# Mutations in a minibinder against a uroporphyrinogen decarboxylase family protein

The target was a uroporphyrinogen decarboxylase family protein from Bacillaceae.

Target sequence: DIPYVLETIKLLTTEQLSVPLIGFSGAPFTIASYMIEGGPSKNYNKTKAFMYTEPKAWFALMDKLGDMVIMYVKSQIKAGAKAIQIFDSWVGALNVEDYRTFIKPVMSRIFNSLR

Starting binder sequence: SALEELFDEDDDGRQRLSEFEADDDELRIDASLDPDEDGSDRYVVEIEIYFRDGQLRFPLYLIIERDADDAVIDAVLRIIEATIDAARAFARSR

The two are predicted to dock like this:
């Protein structure tokens, strides 16, 4: 139901797979920010605006991206990866309270599923 | 386990993390390892890289198989080092 999200994830996975022992994945905030900003951004103002003004849509997006990250990480493990780096390049643009509210739930679910 | 030794103060691995901090007065690293007591398949490593007294924060997450060997652990340390270098470069550009 979000075909361009899937294409973005495929592009990221294709470009990030480089060593069978070490895998890589973007975290949901990073993936969502690329989708919303159209590329790298210093301030993530569009992403934050969406998060604040459309929280139901935001959490629905986070849930879908969380599922995709889990699935992608597990496929890399099945292919032989022994460690996976999950990067969240610009989540530091959020204060602690916003991180806890809008990001931590999906990250906790990802970590709980992958341990 | 060998991975858990990276976070022990008496371990060569933890010493390497402390050496990153010693190289830069503005750099601070908080690191935690989250082994599930119920027999989880993997470790979760959460690393927070701070610059400017905590004003700049760069998270790094690693999922590591329980059977990862020393070569994988060494690669993990190199990933941490590279991430610190990238964060420093970003901090300098702002």
């Amino acid at each position: 139901d979000i075909p361009y999200v899937l294409e973005t994830i495929k592009l990221l996975t294709t470009e990030q797979l480089s060593v069978p022992l070490i895998g890589f994945s973007g975290a949901p905030f990073t993936i969502a920010s690329y989708m919303i900003e159209g590329g790298p951004s210093k301030n993530y103002n569009k992403t934050k605006a969406f998060m604040y003004t459309e929280p139901k849509a935001w959490f629905a997006l986070m849930d879908k991206l969380g599922d995709m990250v889990i699935m992608y990480v597990k496929s890399q493990i099945k292919a032989g990866a022994k460690a996976i780096q999950i990067f969240d390049s610009w989540v530091g643009a959020l204060n602690v309270e916003d991180y806890r509210t809008f990001i931590k739930p999906v990250m906790s679910r990802i970590f709980n599923s992958l341990r | 386990s060998a991975l858990e030794e990276l976070f022990d103060e008496d371990d060569d691995g933890r010493q390497r993390l402390s050496e990153f901090e010693a190289d830069d007065d503005e750099l601070r690293i908080d690191a935690s390892l989250d082994p599930d007591e119920d027999g989880s398949d993997r470790y979760v490593v959460e690393i927070e890289i701070y610059f400017r007294d905590g004003q700049l924060r760069f998270p790094l997450y690693l999922i590591i198989e329980r059977d990862a060997d020393d070569a994988v652990i060494d690669a993990v340390l190199r990933i941490i080092e590279a991430t610190i270098d990238a964060a420093r470069a970003f901090a300098r550009s702002r």

All complexes were modeled, so the structures and binding outcomes are predictions rather than measurements.

1. On this prediction, adding D36N, L62T, I63V and A68K to the starting design would make binding much weaker. The smaller V63 kept its backbone hydrogen bond to target I84 and its packing with F111 and L114, but no longer reached I86. Binder T62 hydrogen-bonded to target Q85 where leucine had packed. N36 and K68 made no stable contact, and binder D67 lost its salt bridge to target K82. Reduced hydrophobic packing may have contributed, though no mutation was isolated.

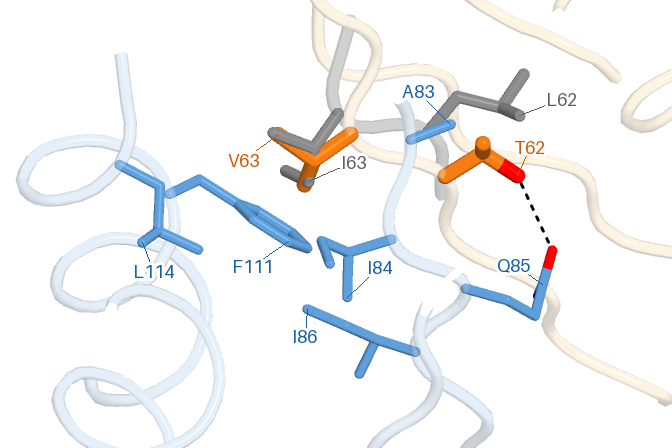
I63V and L62T, with old side chains in gray, new ones in orange, and target residues including I84, Q85, I86 and F111 in blue. These views use one predicted model apiece and draw its polar contacts as dashes; the text follows the consensus of the predictions, so the two can differ.

2. In silico, Y61R lowered affinity for the target. The tyrosine, on binder strand 5, had rested against target I86, M107 and F111 and hydrogen-bonded to Y99. Arginine retained only the backbone pairing with I86 and the F111 contact. A flexible, charged side chain probably suited this largely nonpolar patch less well than an aromatic ring.

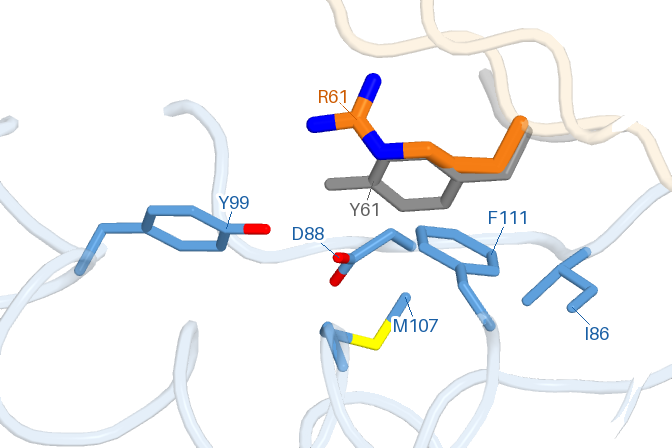
Y61R beside target I86, Y99, M107 and F111.

3. When R42Q, L62V, I63V and E65D were introduced, the model showed much looser binding. The original residues had touched target I77, K82, Q85, I86, F111, L114 and R115. Every replacement was smaller, but the mutant could not be placed reliably on the target, so there were no new contacts to explain the result.

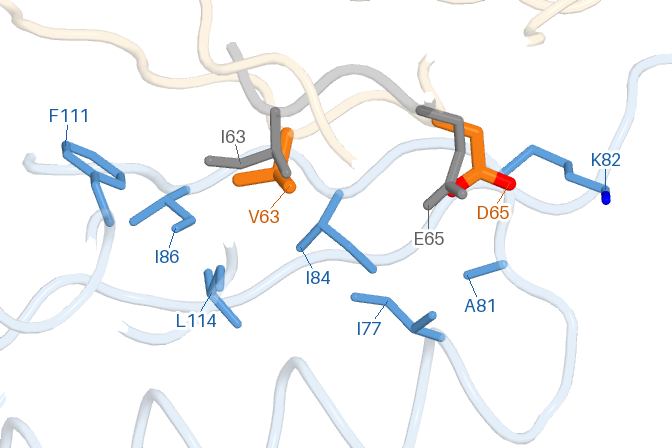
I63V and E65D with target K82, I84, I86, F111 and L114.

4. The computed effect of E65I was a large reduction in target engagement relative to the running best. The glutamate, on binder strand 5, had lain against target K82 and paired with its backbone. Isoleucine only grazed that lysine, the binder shifted, and its I63 lost contact with target F111. A branched, nonpolar residue seemed a poor neighbor for the positive charge.

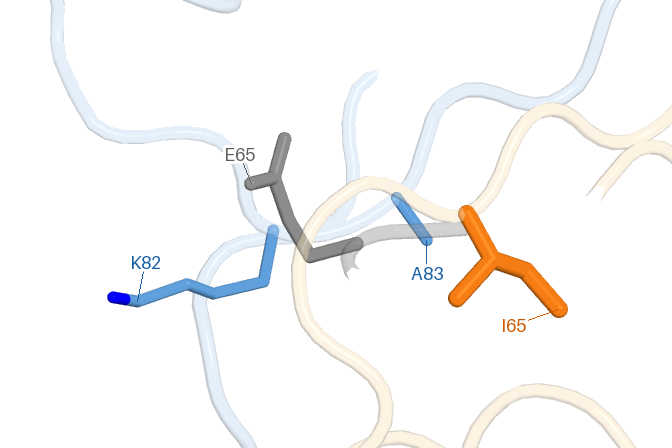
E65I near target K82 and A83, with the old binder overlaid on the new pose.

5. By the model's reckoning, the mutant with F58M, L60I, E65P and A75Y was a weaker binder than the running best. P65 still touched target K82 but lost the backbone hydrogen bond, consistent with proline's lack of an amide hydrogen. Binder I60 and Y75 preserved contacts with target Q85 and I22, respectively, while M58 brushed S89. A new backbone bond between binder P59 and target D88 apparently did not offset the losses, which included the salt bridge from binder D67 to K82.

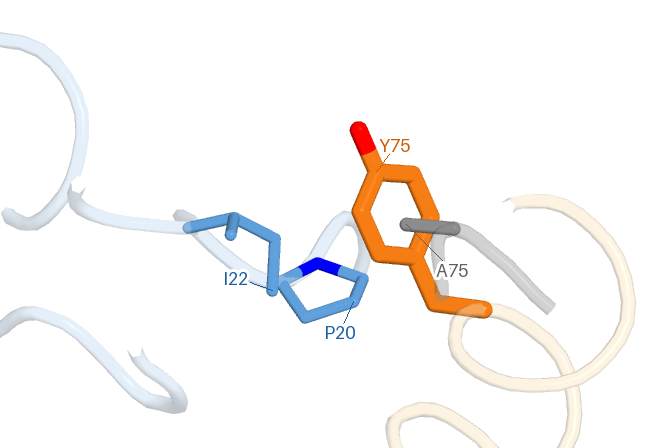
A75Y beside target P20 and I22.

6. The sequence containing P59I, L60N, L62F and I79R was predicted to bind more tightly. Where proline had made only glancing contact, I59 paired with the backbone of target D88 and nestled against V91 and Y99. Binder N60 hydrogen-bonded to target Q85 and reached F87, while F62 maintained the packing with Q85. On binder helix 2, R79 kept the contact with target I22 and added a hydrogen bond to Q85. Longer strand pairing and polar partners for Q85 were both plausible causes. All four mutations were carried forward in the new running best.

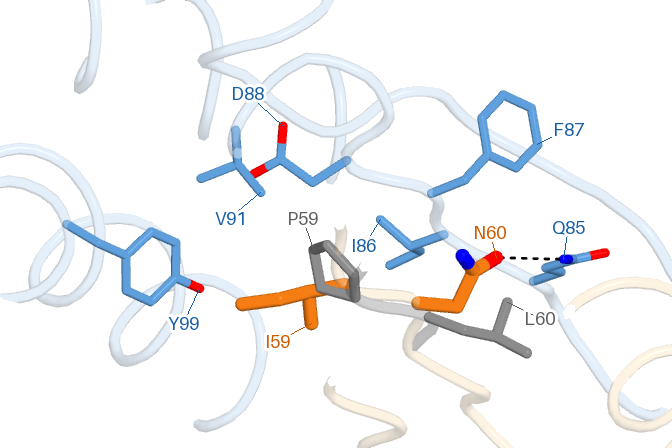
P59I and L60N with target Q85, F87, D88, V91 and Y99.

7. On this prediction, E46K, Q55D, L56F and F62D would weaken binding. Reversing the charge at binder position 46 removed a salt bridge to target K104, and D62 scarcely met target Q85, where phenylalanine had packed. Binder F56 held on to target V91 but not Y99, and D55 only skimmed the region around G92. Any of these losses could have mattered.

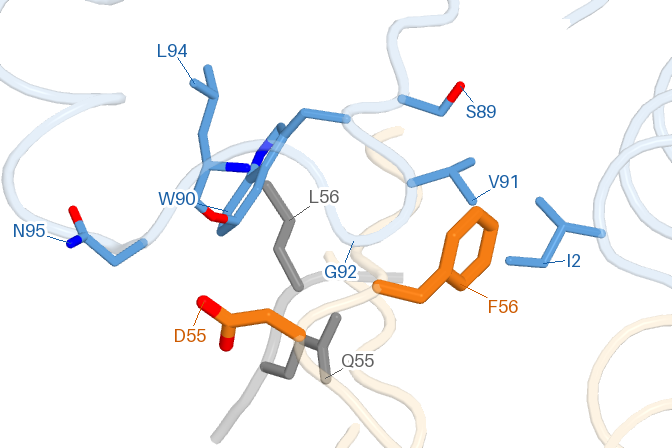
L56F and Q55D near target W90, V91, G92 and N95, with the old binder overlaid on the new pose.

8. In silico, R42I, I59M, F62L and R79F sharply lowered affinity. Replacing the arginines removed hydrogen bonds from binder position 42 to the target L114 backbone and from position 79 to Q85, although both new residues found packing partners. M59 kept target D88 and V91 but lost Y99, and L62 stayed against Q85. The binder also shifted and lost salt bridges to target K82 and R115, suggesting that nonpolar contact was a poor substitute for these polar links.

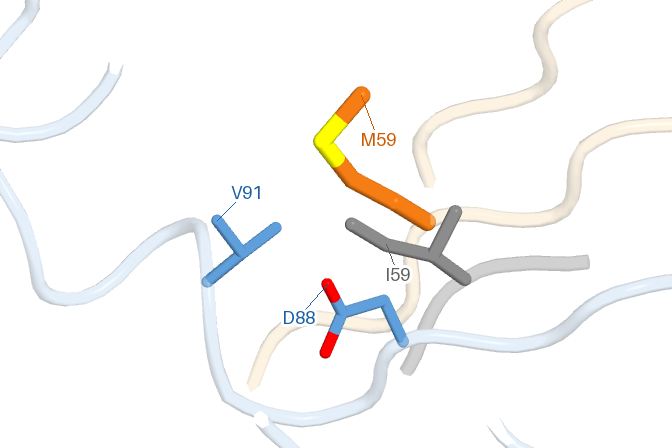
I59M near target D88 and V91, with the old binder overlaid on the new pose.

9. When E65D was introduced alone, the model showed tighter binding. Aspartate preserved the negative charge, the packing against target K82 and the backbone bond to it. Elsewhere, binder P35 gained a backbone hydrogen bond to target R115 and D36 settled against the same residue, while salt bridges to target K82 and K104 disappeared. The shorter side chain may have let the binder seat differently, though its own contacts did not explain the gain. E65D, previously part of unfavorable mutant 3, joined the running best.

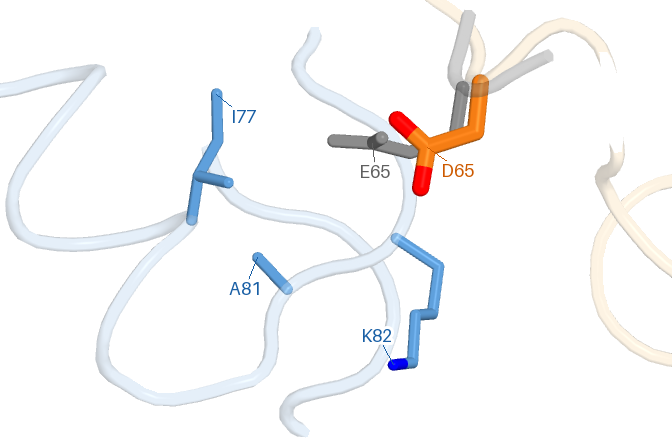
E65D with target I77, A81 and K82.

10. The computed effect of F58L, F62Y, I63Y and F90Y was greatly reduced target engagement. The local contacts did not account for it: binder L58 added target F87, Y62 hydrogen-bonded to Q85, Y63 added L114, and Y90 reached target Y4. However, binder P35, D36 and S40 all let go of target R115, which formed a salt bridge with binder E37 instead. Extra contacts at the mutated positions did not guarantee a better design.

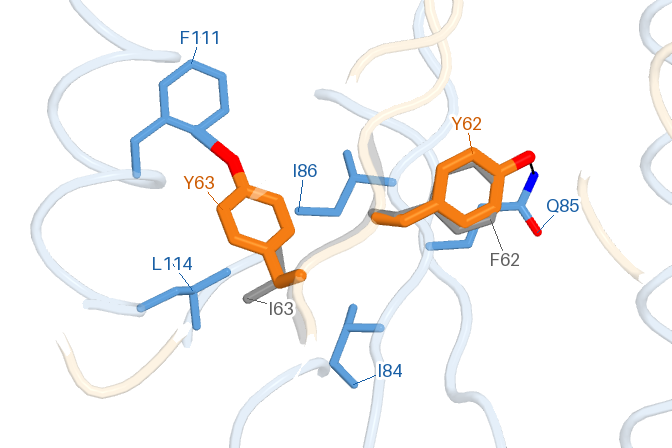
I63Y and F62Y beside target I84, Q85, I86, F111 and L114.

11. By the model's reckoning, the F58D mutant was a far weaker binder than the running best. The phenylalanine, on binder strand 5, had leaned against S89 in a target loop. No dependable pose emerged with aspartate. Loss of the ring's surface, or a negative charge near target D88, remained possible explanations.

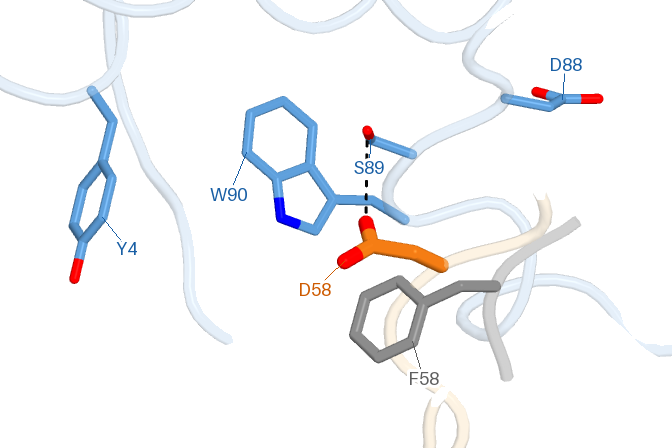
F58D with target Y4, D88, S89 and W90.

12. The sequence containing R79Y was predicted to bind more loosely. Arginine had stretched along target L12, I22 and Q85 and hydrogen-bonded to Q85. Tyrosine kept I22, added F24 and bonded to the Q16 backbone instead, while binder P35 and D36 lost target R115. Together with R79F in mutant 8, this suggested that the hydrogen bond to Q85 was worth keeping.

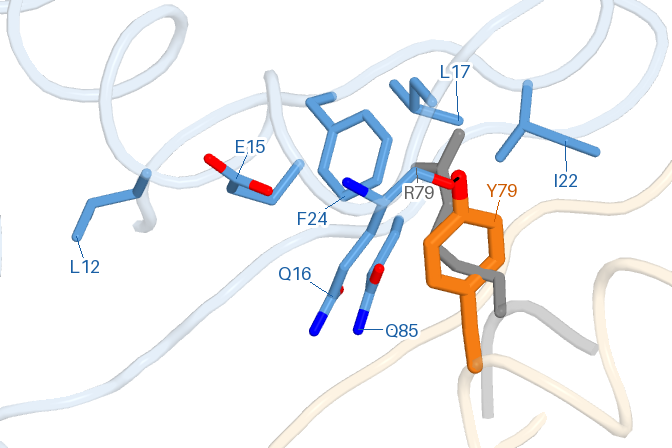
R79Y among target L12, Q16, I22, F24 and Q85.

13. On this prediction, I63T would make binding much weaker. Threonine retained the backbone pairing with target I84 and the contact with F111, and even added a hydrogen bond to the I84 backbone. It no longer packed against I86, however. The smaller, polar side chain probably filled this hydrophobic site poorly.

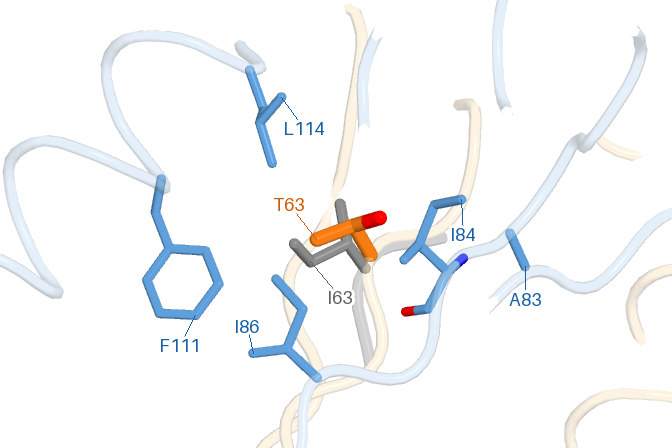
I63T beside target I84, I86, F111 and L114.

14. In silico, V44W greatly lowered affinity. Valine, on binder strand 4, had sat against target F111, whereas tryptophan found no lasting contact. Binder P35, D36 and S40 lost target R115, and binder R14 came close to that like charge. The large ring may have been too bulky for the space, forcing a rearrangement.

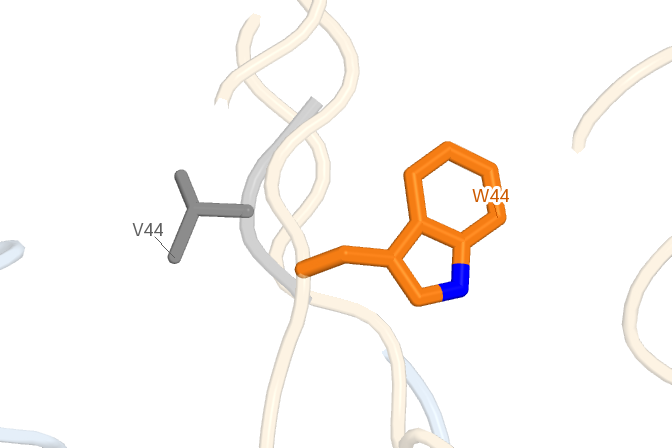
V44W, with the old binder overlaid on the new pose and no target residue near enough to draw.

15. When P35Y was introduced, the model showed much looser binding. The backbone of this loop proline had hydrogen-bonded to target R115. Tyrosine made no stable contact, and nearby binder D36 and S40 also released R115. Proline's rigidity may have held the loop in a shape that received the arginine.

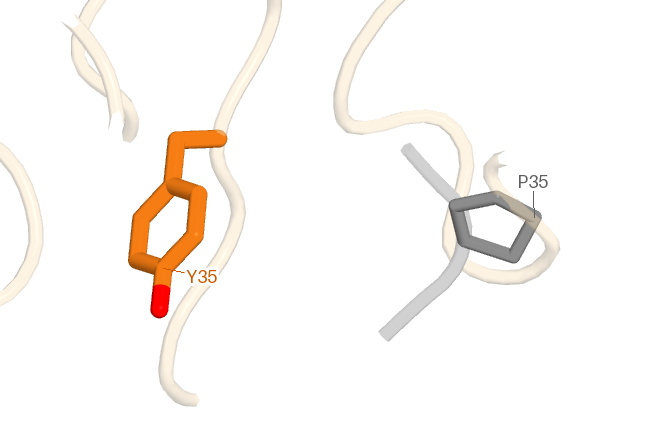
P35Y, with the old binder overlaid on the new pose and no target residue within drawing range.

16. The computed effect of D36E, F58P, F62Y and A82P was reduced engagement relative to the running best. E36 lost target R115, while P58 and Y62 kept their contacts with S89 and Q85. Binder N60 and I63 lost packing with target F87 and I86, although binder E46 and E48 gained salt bridges to K104. Binder position 82 had no steady target contact before or after. Prolines in strand 5 and helix 2 might have strained the fold, but their effects were not isolated.

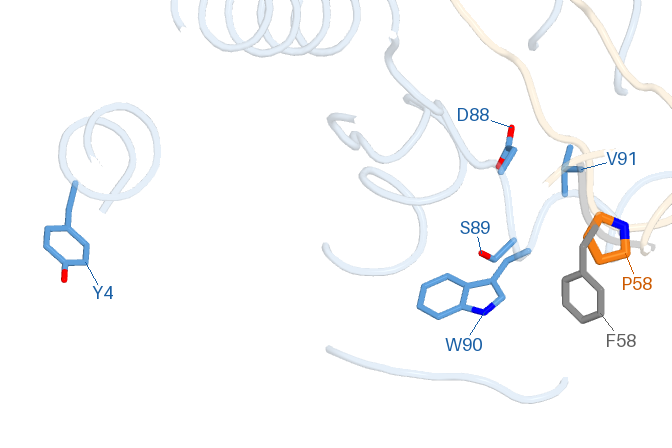
F58P near target D88, S89, W90 and V91.

17. By the model's reckoning, the mutant with P35Y, R57E, F58L and F90W bound far more weakly than the running best. Y35 again lost target R115. Binder L58 packed against target D88 and S89, E57 only grazed S89, and the new tryptophan made no stable contact. The pose moved, bringing binder R66 against target I77, L114 and R115 and breaking the bond from binder R42 to L114. Given mutant 15, P35Y could have caused much of the decline.

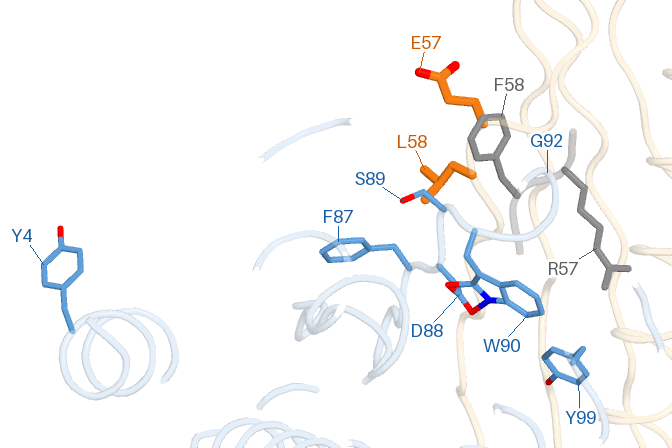
F58L and R57E with target F87, D88, S89 and W90.

18. The sequence containing I63E was predicted to bind much more loosely. Like threonine, glutamate kept the backbone bond to target I84 and the F111 contact but lost I86. Binder P35 and D36 also released target R115, and R42 lost its bond to L114. Placing a charge among hydrophobic side chains was probably costly.

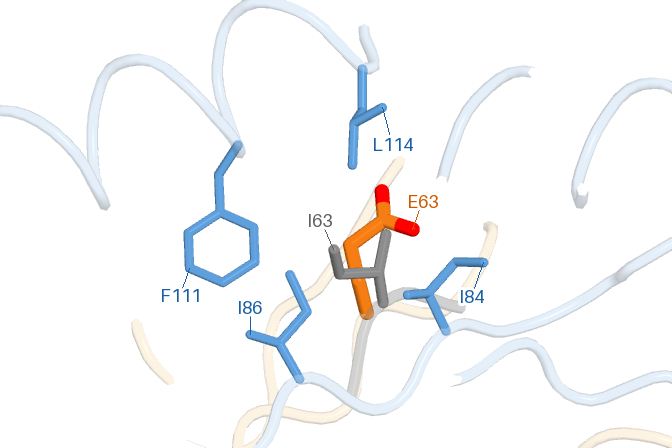
I63E beside target I84, I86, F111 and L114.

The best design overall was mutant 9, which carried P59I, L60N, L62F, E65D and I79R. It was predicted to bind far better than the starting design, with a confidently modeled interface.

Final binder sequence: SALEELFDEDDDGRQRLSEFEADDDELRIDASLDPDEDGSDRYVVEIEIYFRDGQLRFINYFIIDRDADDAVIDAVLRRIEATIDAARAFARSR

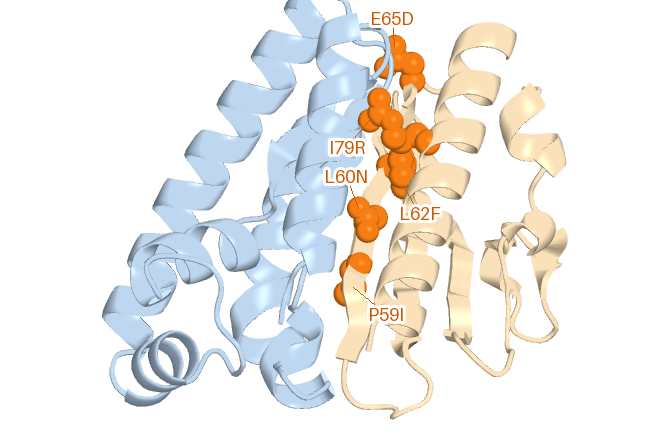
The final complex, with the target in pale blue, the binder in pale orange and side chains that differ from the start as orange spheres.

The predictions favored a binder strand that paired along the target backbone, with binder positions 59, 61, 63 and 65 facing target D88, I86, I84 and K82. Single mutations supported tyrosine at 61 and isoleucine at 63 against the hydrophobic patch around target I86 and F111, a compact valine at 44 beside them, phenylalanine at 58 against S89, and a short acidic residue at 65 next to K82. Binder I59 against target V91 and Y99, and N60, F62 and R79 around Q85, were favored as a group, with separate support for arginine at 79. The preferred design also held target R115 with the binder loop containing P35, D36 and S40, and the L114 backbone with R42.

The predictions argued against polar or charged residues at binder position 63, arginine at 61, aspartate at 58, isoleucine at 65, tryptophan at 44, and tyrosine at 35 or 79. Added contacts generally did not help when the strand pairing, the packing against target I86 or the hold on R115 was given up in exchange.